The target is a DUF5666 domain-containing protein from Acinetobacter. Its binding site is a patch of strands and loops, with hydrophobic side chains bordered by glutamates.

Target sequence: MKFLNLLAVISMLSMSSAYAATLNVKMKKNTQWGEESAQLVTDKGLISIYALELTKKQANDLNTLKKGNCVQIKAKDQTLEKSEGVISIMEFESAKTVKCK

The starting design is a helical minibinder of 92 residues: QSIFDQVVNLLDEVAKEPGVTLEDLREAFRALVRPLIEAVKRDPKAFGWRDIRKVARGLFRALRKNPGDKDKIIAEAKEVLKKTKEEVEARQ

Computed backbone of the complex, before any changes:
């Protein structure tokens, strides 16, 4: 089946960050900035975003996030390491506030 | 040849350039993390995102801790890369 073969190829590409990932979280603190990362303390744990390749717009997206905001985060990588309660994002794409439910 | 060795070699080339400023080192360090990212994308079993994050933290910590001392910054950056290489290889 051609569709199933395409899904297999797409799955292999996800190991190389070929797939976008979306996280929906609620901020517990304003964005915290470290030496090489933005730290988002959320209802789903600590999200550590590699910051050294962020554009000004991307950094601004993160810097506007405040405690209590519900946020949709998009990334180009699927490395969501939940070991030790940390989600690591190396290829952050964008963030925007959304309505909380 | 290990990707960590390749990055160390590139860092040595940066170190040979006359007139390298702290800002030049910062840009070089930012650029040097990219090959590590691409290596994990190609072979995620070799090492992972946590290893890259540790390298990046070490490199930029070396910049912050040693203002004006380019030789010490470079030496510490090489040690971070060598230590990370050793840790990765020990897991294999």
């Amino acid at each position: 089946m051609k569709f199933l073969n395409l899904l297999a190829v797409i799955s292999m590409l996800s190991m190389s960050s070929a797939y976008a990932a979306t996280l929906n979280v609620k901020m517990k603190k304003n964005t915290q900035w470290g030496e090489e990362s933005a730290q988002l303390v959320t209802d789903k744990g600590l999200i550590s975003i590699y910051a050294l390749e962020l554009t000004k717009k991307q950094a601004n997206d993160l810097n506007t996030l405040k405690k209590g905001n519900c946020v949709q985060i998009k990334a180009k990588d699927q490395t969501l390491e939940k070991s030790e309660g940390v989600i690591s994002i190396m290829e952050f794409e964008s963030a925007k506030t959304v309505k909380c439910k | 040849q290990s990707i960590f060795d390749q990055v160390v070699n590139l860092l040595d080339e940066v170190a040979k350039e006359p007139g390298v400023t702290l800002e030049d080192l910062r840009e070089a360090f930012r650029a040097l993390v990219r090959p590590l990212i691409e290596a994990v994308k190609r072979d995620p079993k070799a090492f992972g995102w946590r290893d890259i994050r540790k390298v990046a933290r070490g490199l930029f910590r070396a910049l912050r801790k040693n203002p004006g001392d380019k030789d010490k910054i470079i030496a510490e950056a090489k040690e971070v890369l060598k230590k990370t290489k050793e840790e990765v290889e020990a897991r294999q």

Every structure and outcome here comes from computational prediction, and none has been measured.

Initially, binder Val33, Ala56 and Phe60 rest against target Tyr50 or Leu52, while binder Ile37, Trp49 and Ile52 gather around target Met90. Arginines and a lysine on the binder's second and third helices pair with the bordering glutamates. Each candidate mutates the incumbent, meaning the best binder so far, and its mutations carry forward only if it takes that place.

The first candidate combines Ile37→Arg in helix 2 with Gly48→Ser in the following loop, and is predicted to bind worse. Ile37 lies against target Met90, whereas the variant has no reliable pose. A charge probably suits that hydrophobic spot poorly, though either mutation could be responsible.

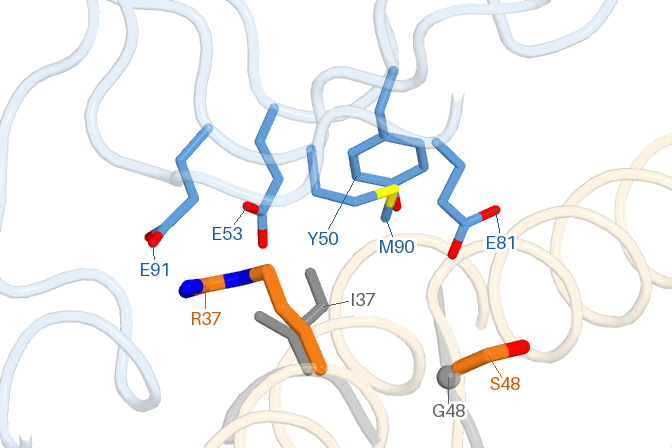
Ile37→Arg and Gly48→Ser overlaid on the earlier pose near target Glu81 and Met90, with old side chains gray, new ones orange and target residues blue. The close-ups each come from a single predicted structure, whose polar contacts are dashed; the text follows the consensus of the predictions, so the two can differ.

With Ala56→His and Phe60→Met, both in helix 3, predicted binding is reduced. The original residues touch target Tyr50 and Leu52, respectively, and their replacements cannot be placed with confidence. Histidine may crowd the space alanine occupies, but the two effects cannot be separated.

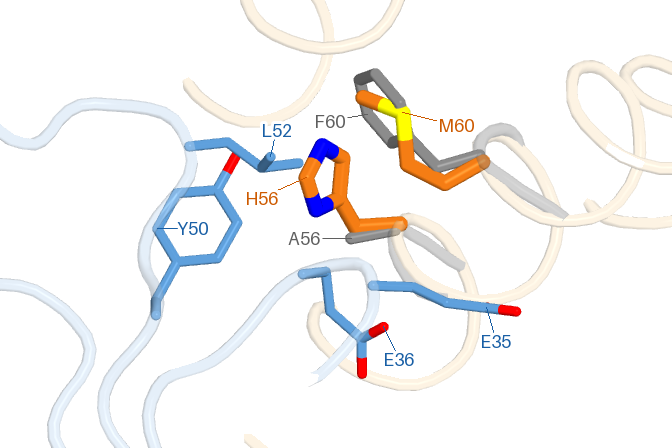
Ala56→His and Phe60→Met on the earlier pose, beside target Tyr50 and Leu52.

Lys41→Ala, in helix 2, is expected to hurt. The lysine forms a salt bridge, a close pairing of opposite charges, with target Glu91. The variant's pose is uncertain, but alanine has neither the charge nor the reach for that job.

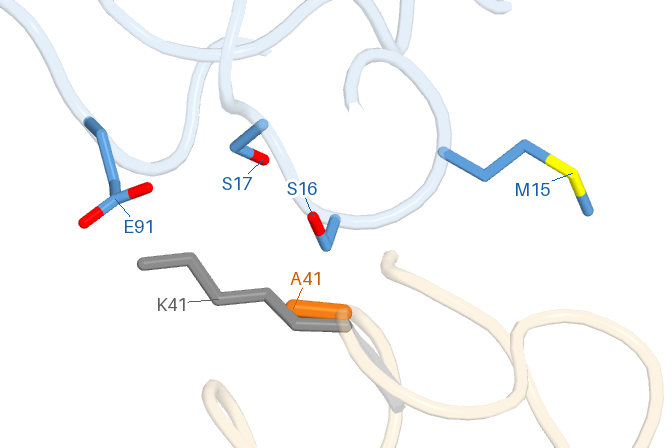
Lys41→Ala on the earlier pose, near target Ser16 and Glu91.

Pairing Lys41→Phe with Arg50→Asn in helix 3 lowers predicted affinity. Both mutations remove a positive charge, giving up the partners of target Glu91 and Glu84, respectively. No dependable pose emerges, and either loss could contribute.

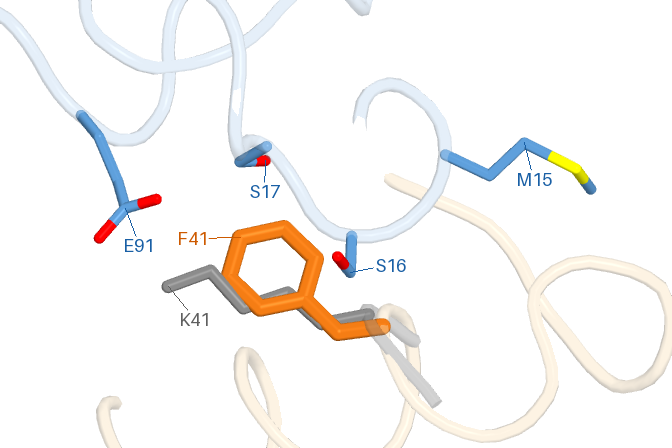
Lys41→Phe on the earlier pose, near target Met15 and Glu91.

Arg53→Phe, in helix 3, is predicted to bind better. The arginine makes a hydrogen bond to target Ser48, whereas the phenylalanine settles among target Ser37, Ser48, Ile49, Tyr50 and Met90. Binder Ile37 also gains contact with target Tyr50. An aromatic ring probably covers this partly hydrophobic surface without the cost of burying a charge. This candidate becomes the incumbent.

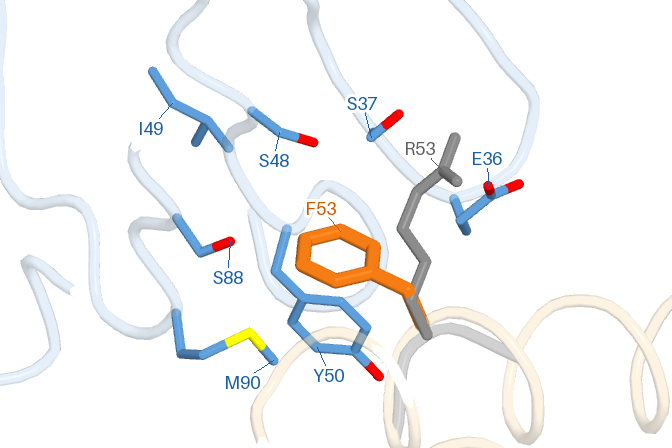
Arg53→Phe among target Ser48, Tyr50 and Met90, with the old binder laid onto the new pose.

Glu38→Thr, in helix 2, reduces predicted binding. The glutamate lies along target Ser14, Met15 and Ser16, but also near the like charge of target Glu91. Losing its packing may outweigh any relief from repulsion, although threonine's own contacts are uncertain.

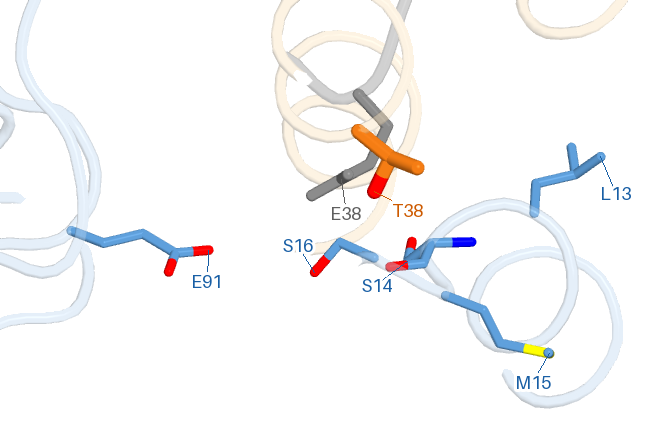
Glu38→Thr beside target Ser14, Met15, Ser16 and Glu91.

Reversing that charge with Glu38→Arg is also expected to hurt. Arginine could in principle attract target Glu91, yet the complex has no convincing pose. Charge alone does not explain this position.

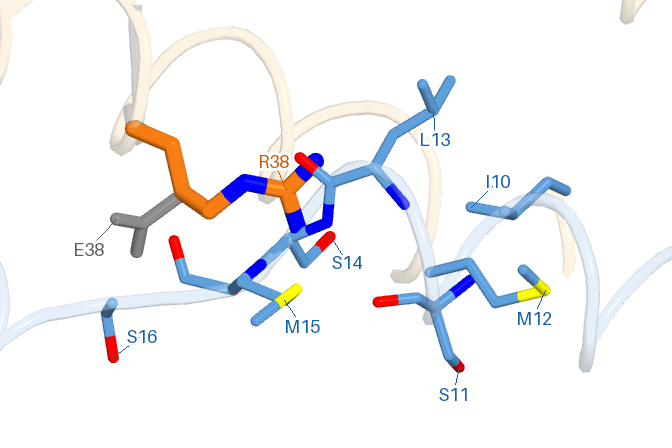
Glu38→Arg on the earlier pose, beside target Leu13 through Ser16.

The candidate carrying Glu38→Tyr and Lys41→Asn is predicted to bind far worse. It replaces both the side chain lying along target Ser14 through Ser16 and the one bridging to target Glu91. Its new contacts are unresolved, and neither mutation can be assigned the whole loss.

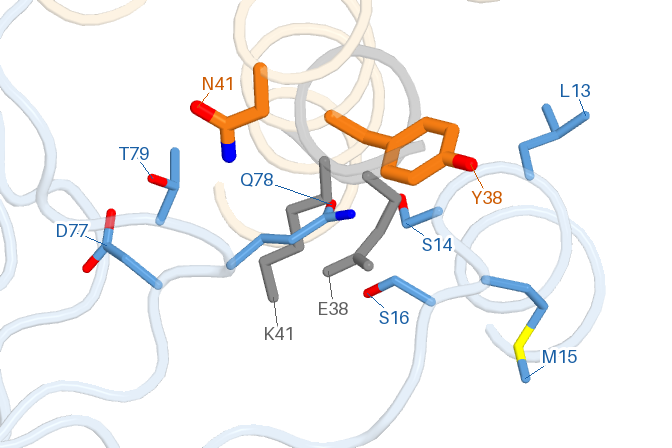
Glu38→Tyr and Lys41→Asn near target Met15, Gln78 and Thr79.

With Ile37→Leu, predicted affinity decreases. Isoleucine now touches both Tyr50 and Met90 of the target, while the leucine variant cannot be reliably positioned. The two side chains have the same size but branch at different carbons, which suggests that shape matters here as well as hydrophobicity.

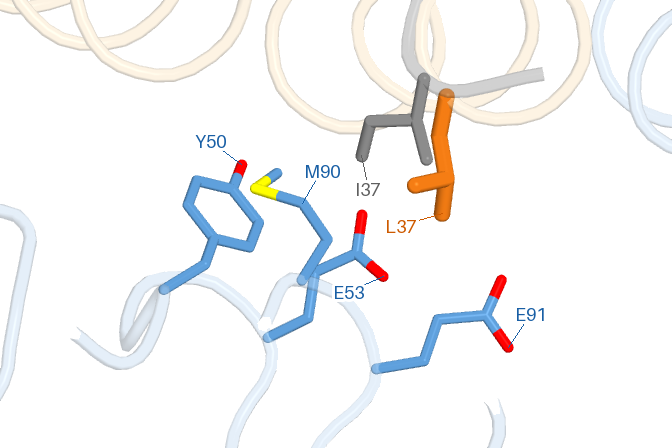
Ile37→Leu beside target Tyr50 and Met90.

Ala56→Met is expected to hurt greatly. Alanine only grazes target Glu36, Tyr50 and Leu52, which can look like room to grow, but methionine yields no trustworthy pose. Taken with the earlier histidine candidate, this suggests that a small residue lets helix 3 approach the target closely.

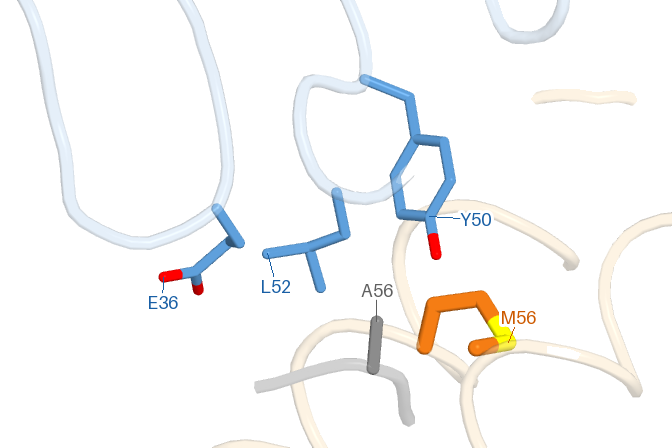
Ala56→Met facing target Glu36, Tyr50 and Leu52.

Trp49→Asn, at the start of helix 3, improves predicted binding. Asparagine gives up tryptophan's packing against target Thr79 but keeps the hydrogen bond to that residue's backbone and adds one to the backbone of target Ser88. Packing against target Glu81, Ser88 and Met90 persists, as does a backbone hydrogen bond with Glu81. A compact amide seems well suited to these exposed backbone groups. Asn49 joins Phe53 in the incumbent.

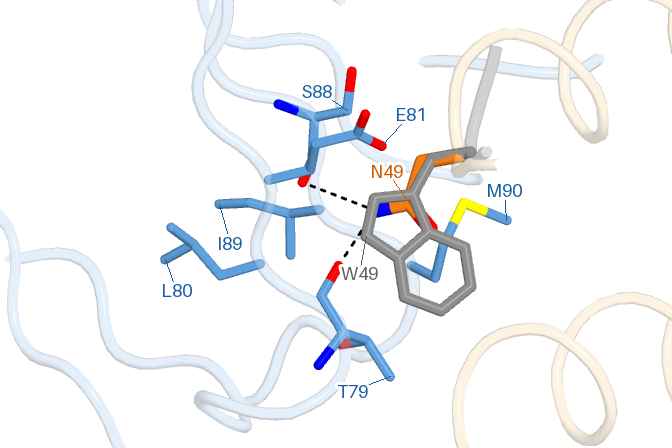
Trp49→Asn among target Thr79, Glu81, Ser88 and Met90.

Next door, Arg50→Phe sharply reduces predicted affinity. In the incumbent, the arginine merely brushes target Glu81 and Ser88, and the variant's placement is uncertain. Such light contacts do not explain so large a loss, though positive charge may be useful near this acidic surface.

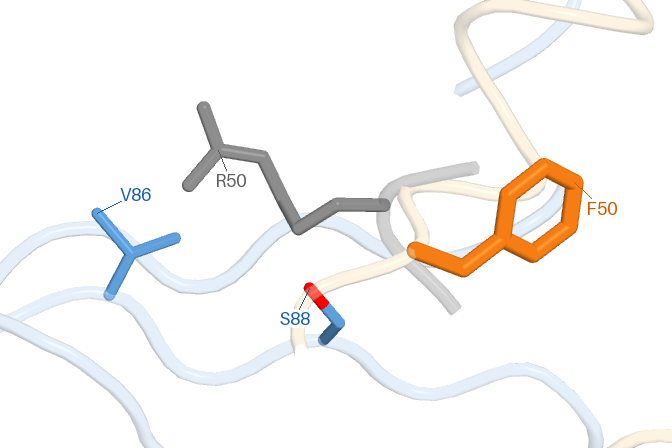
Arg50→Phe on the earlier pose, near target Val86 and Ser88.

Lys41→Asn, this time alone, is predicted to bind far worse. The lysine leans on target Thr79 while pairing with target Glu91. There is no firm pose to inspect, but a short, neutral amide cannot replace the salt bridge.

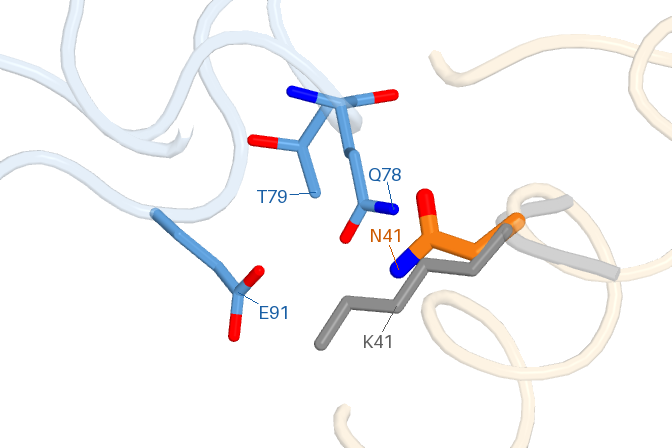
Lys41→Asn on the earlier pose, near target Gln78, Thr79 and Glu91.

With Lys41→Ser, predicted binding is again reduced, and the pose is again unresolved. Every replacement tried here removes the long, positive side chain that reaches target Glu91, making that the likeliest common cause.

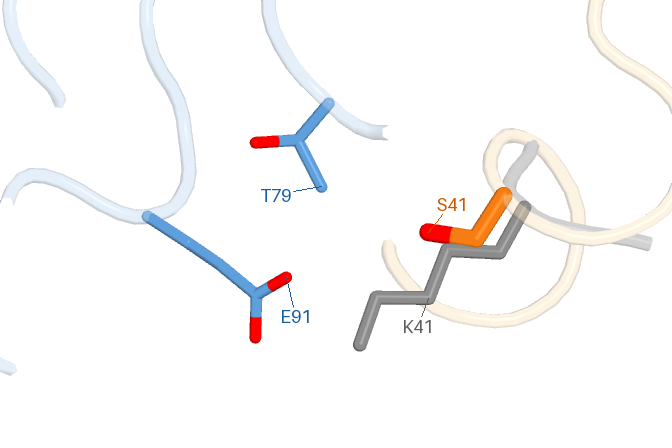
Lys41→Ser on the earlier pose, near target Thr79 and Glu91.

Ile37→Arg, now without an accompanying loop mutation, is expected to hurt. It swaps the hydrophobic partner of target Tyr50 and Met90 for a long, charged chain whose contacts cannot be established. As with leucine, losing isoleucine's particular fit is a plausible reason.

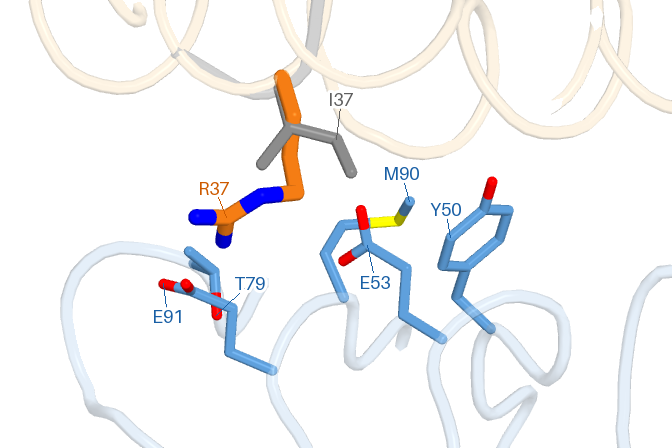
Ile37→Arg on the earlier pose, near target Tyr50, Met90 and Glu91.

Combining Gly48→His in the loop with Phe60→Ile in helix 3 greatly increases predicted affinity. Glycine hardly reaches target Glu81, whereas histidine hydrogen-bonds to target Glu84. Isoleucine keeps phenylalanine's contact with target Leu52 and also meets target Glu35 and Glu36. Binder Lys41, Arg50 and Arg61 gain packing against target Glu91, Glu84 and Glu35, respectively, although binder Asn49 loses its backbone hydrogen bond with target Glu81. The binder appears to seat more closely, but neither mutation can be credited alone. Both enter the incumbent.

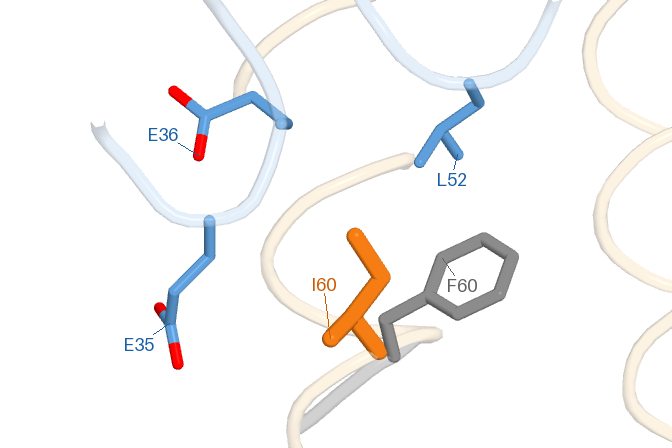
Phe60→Ile beside target Glu35, Glu36 and Leu52, with the old binder laid onto the new pose.

Leu10→Glu, in helix 1, reduces predicted binding. Leucine skims target Leu6 and Val9, while glutamate presses against Leu6. Contacts shift elsewhere too: binder Ile37 trades target Tyr50 for Glu91, binder Val14 and Pro35 lose contacts, and binder Leu32 and Asn49 gain them. A charge beside hydrophobic residues may disturb how the whole binder sits.

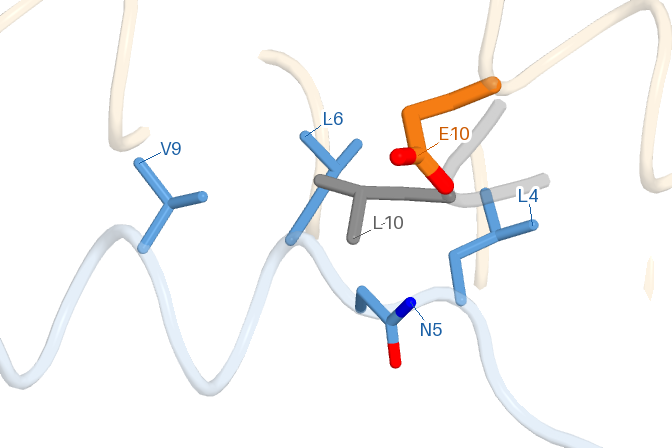
Leu10→Glu near target Leu6 and Val9.

Val40→Lys, in helix 2, is predicted to bind far better. Valine has no consistent contact with the target, but lysine reaches target Glu81 and forms a salt bridge. Binder His48 now hydrogen-bonds to and rests against the same glutamate, and binder Lys41 gains contact with target Thr79. These gains apparently outweigh the packing lost between binder Arg50 and target Glu84, and between binder Phe53 and target Ser37. Lys40 is carried forward.

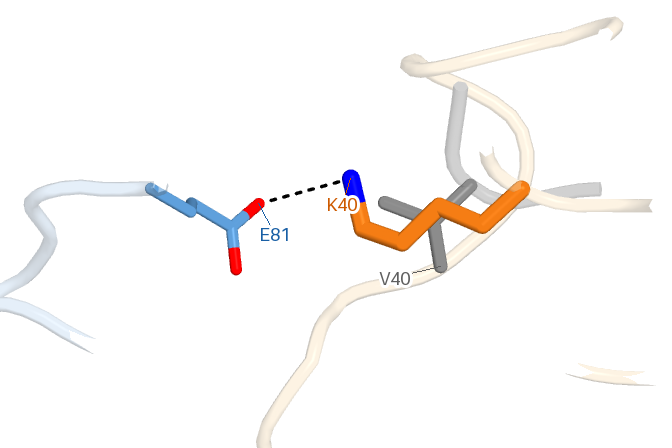
Val40→Lys beside target Glu81.

With Asn49→Val, predicted affinity decreases. Valine preserves the packing against target Glu81, Ser88 and Met90, along with the backbone hydrogen bond to Glu81 that the incumbent has regained. Its side chain cannot, however, make asparagine's hydrogen bonds to target Thr79 and Ser88. This suggests that asparagine's polar group matters, beyond its small size.

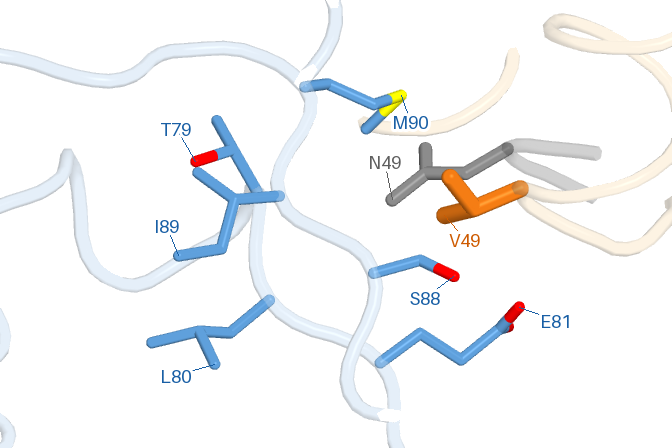
Asn49→Val among target Thr79, Glu81, Ser88 and Met90.

The best design overall carries Val40→Lys, Gly48→His, Trp49→Asn, Arg53→Phe and Phe60→Ile, and is predicted to bind far better than the start.

Its sequence: QSIFDQVVNLLDEVAKEPGVTLEDLREAFRALVRPLIEAKKRDPKAFHNRDIFKVARGLIRALRKNPGDKDKIIAEAKEVLKKTKEEVEARQ

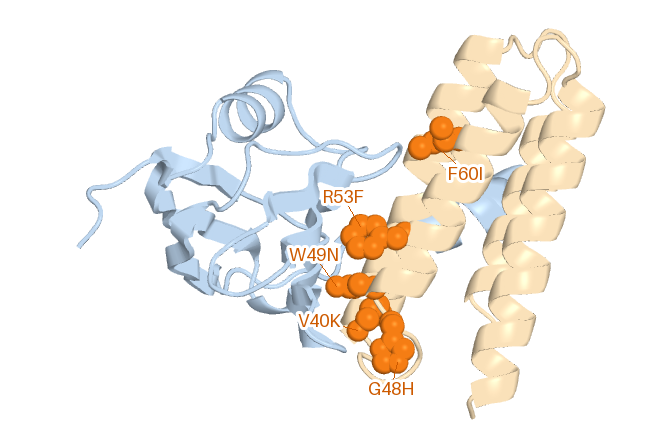
The whole final complex, with the target pale blue, the binder pale orange and side chains that differ from the start shown as orange spheres.

Against this target, the predictions favor a closely fitted hydrophobic center. Binder Phe53 and Ile37 cover target Tyr50 and Met90, supported by binder Val33 and Ile52, while position 56 stays small. At binder position 49, they favor a compact amide that can hydrogen-bond to the backbone of target Thr79 and Ser88. Histidine at binder position 48 and isoleucine at 60 are favored as a pair.

Around that center, the predictions favor long, positive side chains that reach particular glutamates, above all binder Lys40 to target Glu81 and binder Lys41 to target Glu91. Binder Arg34, Arg57, Arg61 and Arg64 form further modelled salt bridges, though their importance is untested. Extra positive charge is not favored everywhere, since the binder's Ile37, Glu38 and Phe53 each fare better than arginine. The changes to avoid in the binder, on these predictions, are removing the charge at 41 or 50, adding bulk at 56, reshaping Ile37, replacing Glu38, placing an acid at 10 and removing the side-chain hydrogen bonds at 49.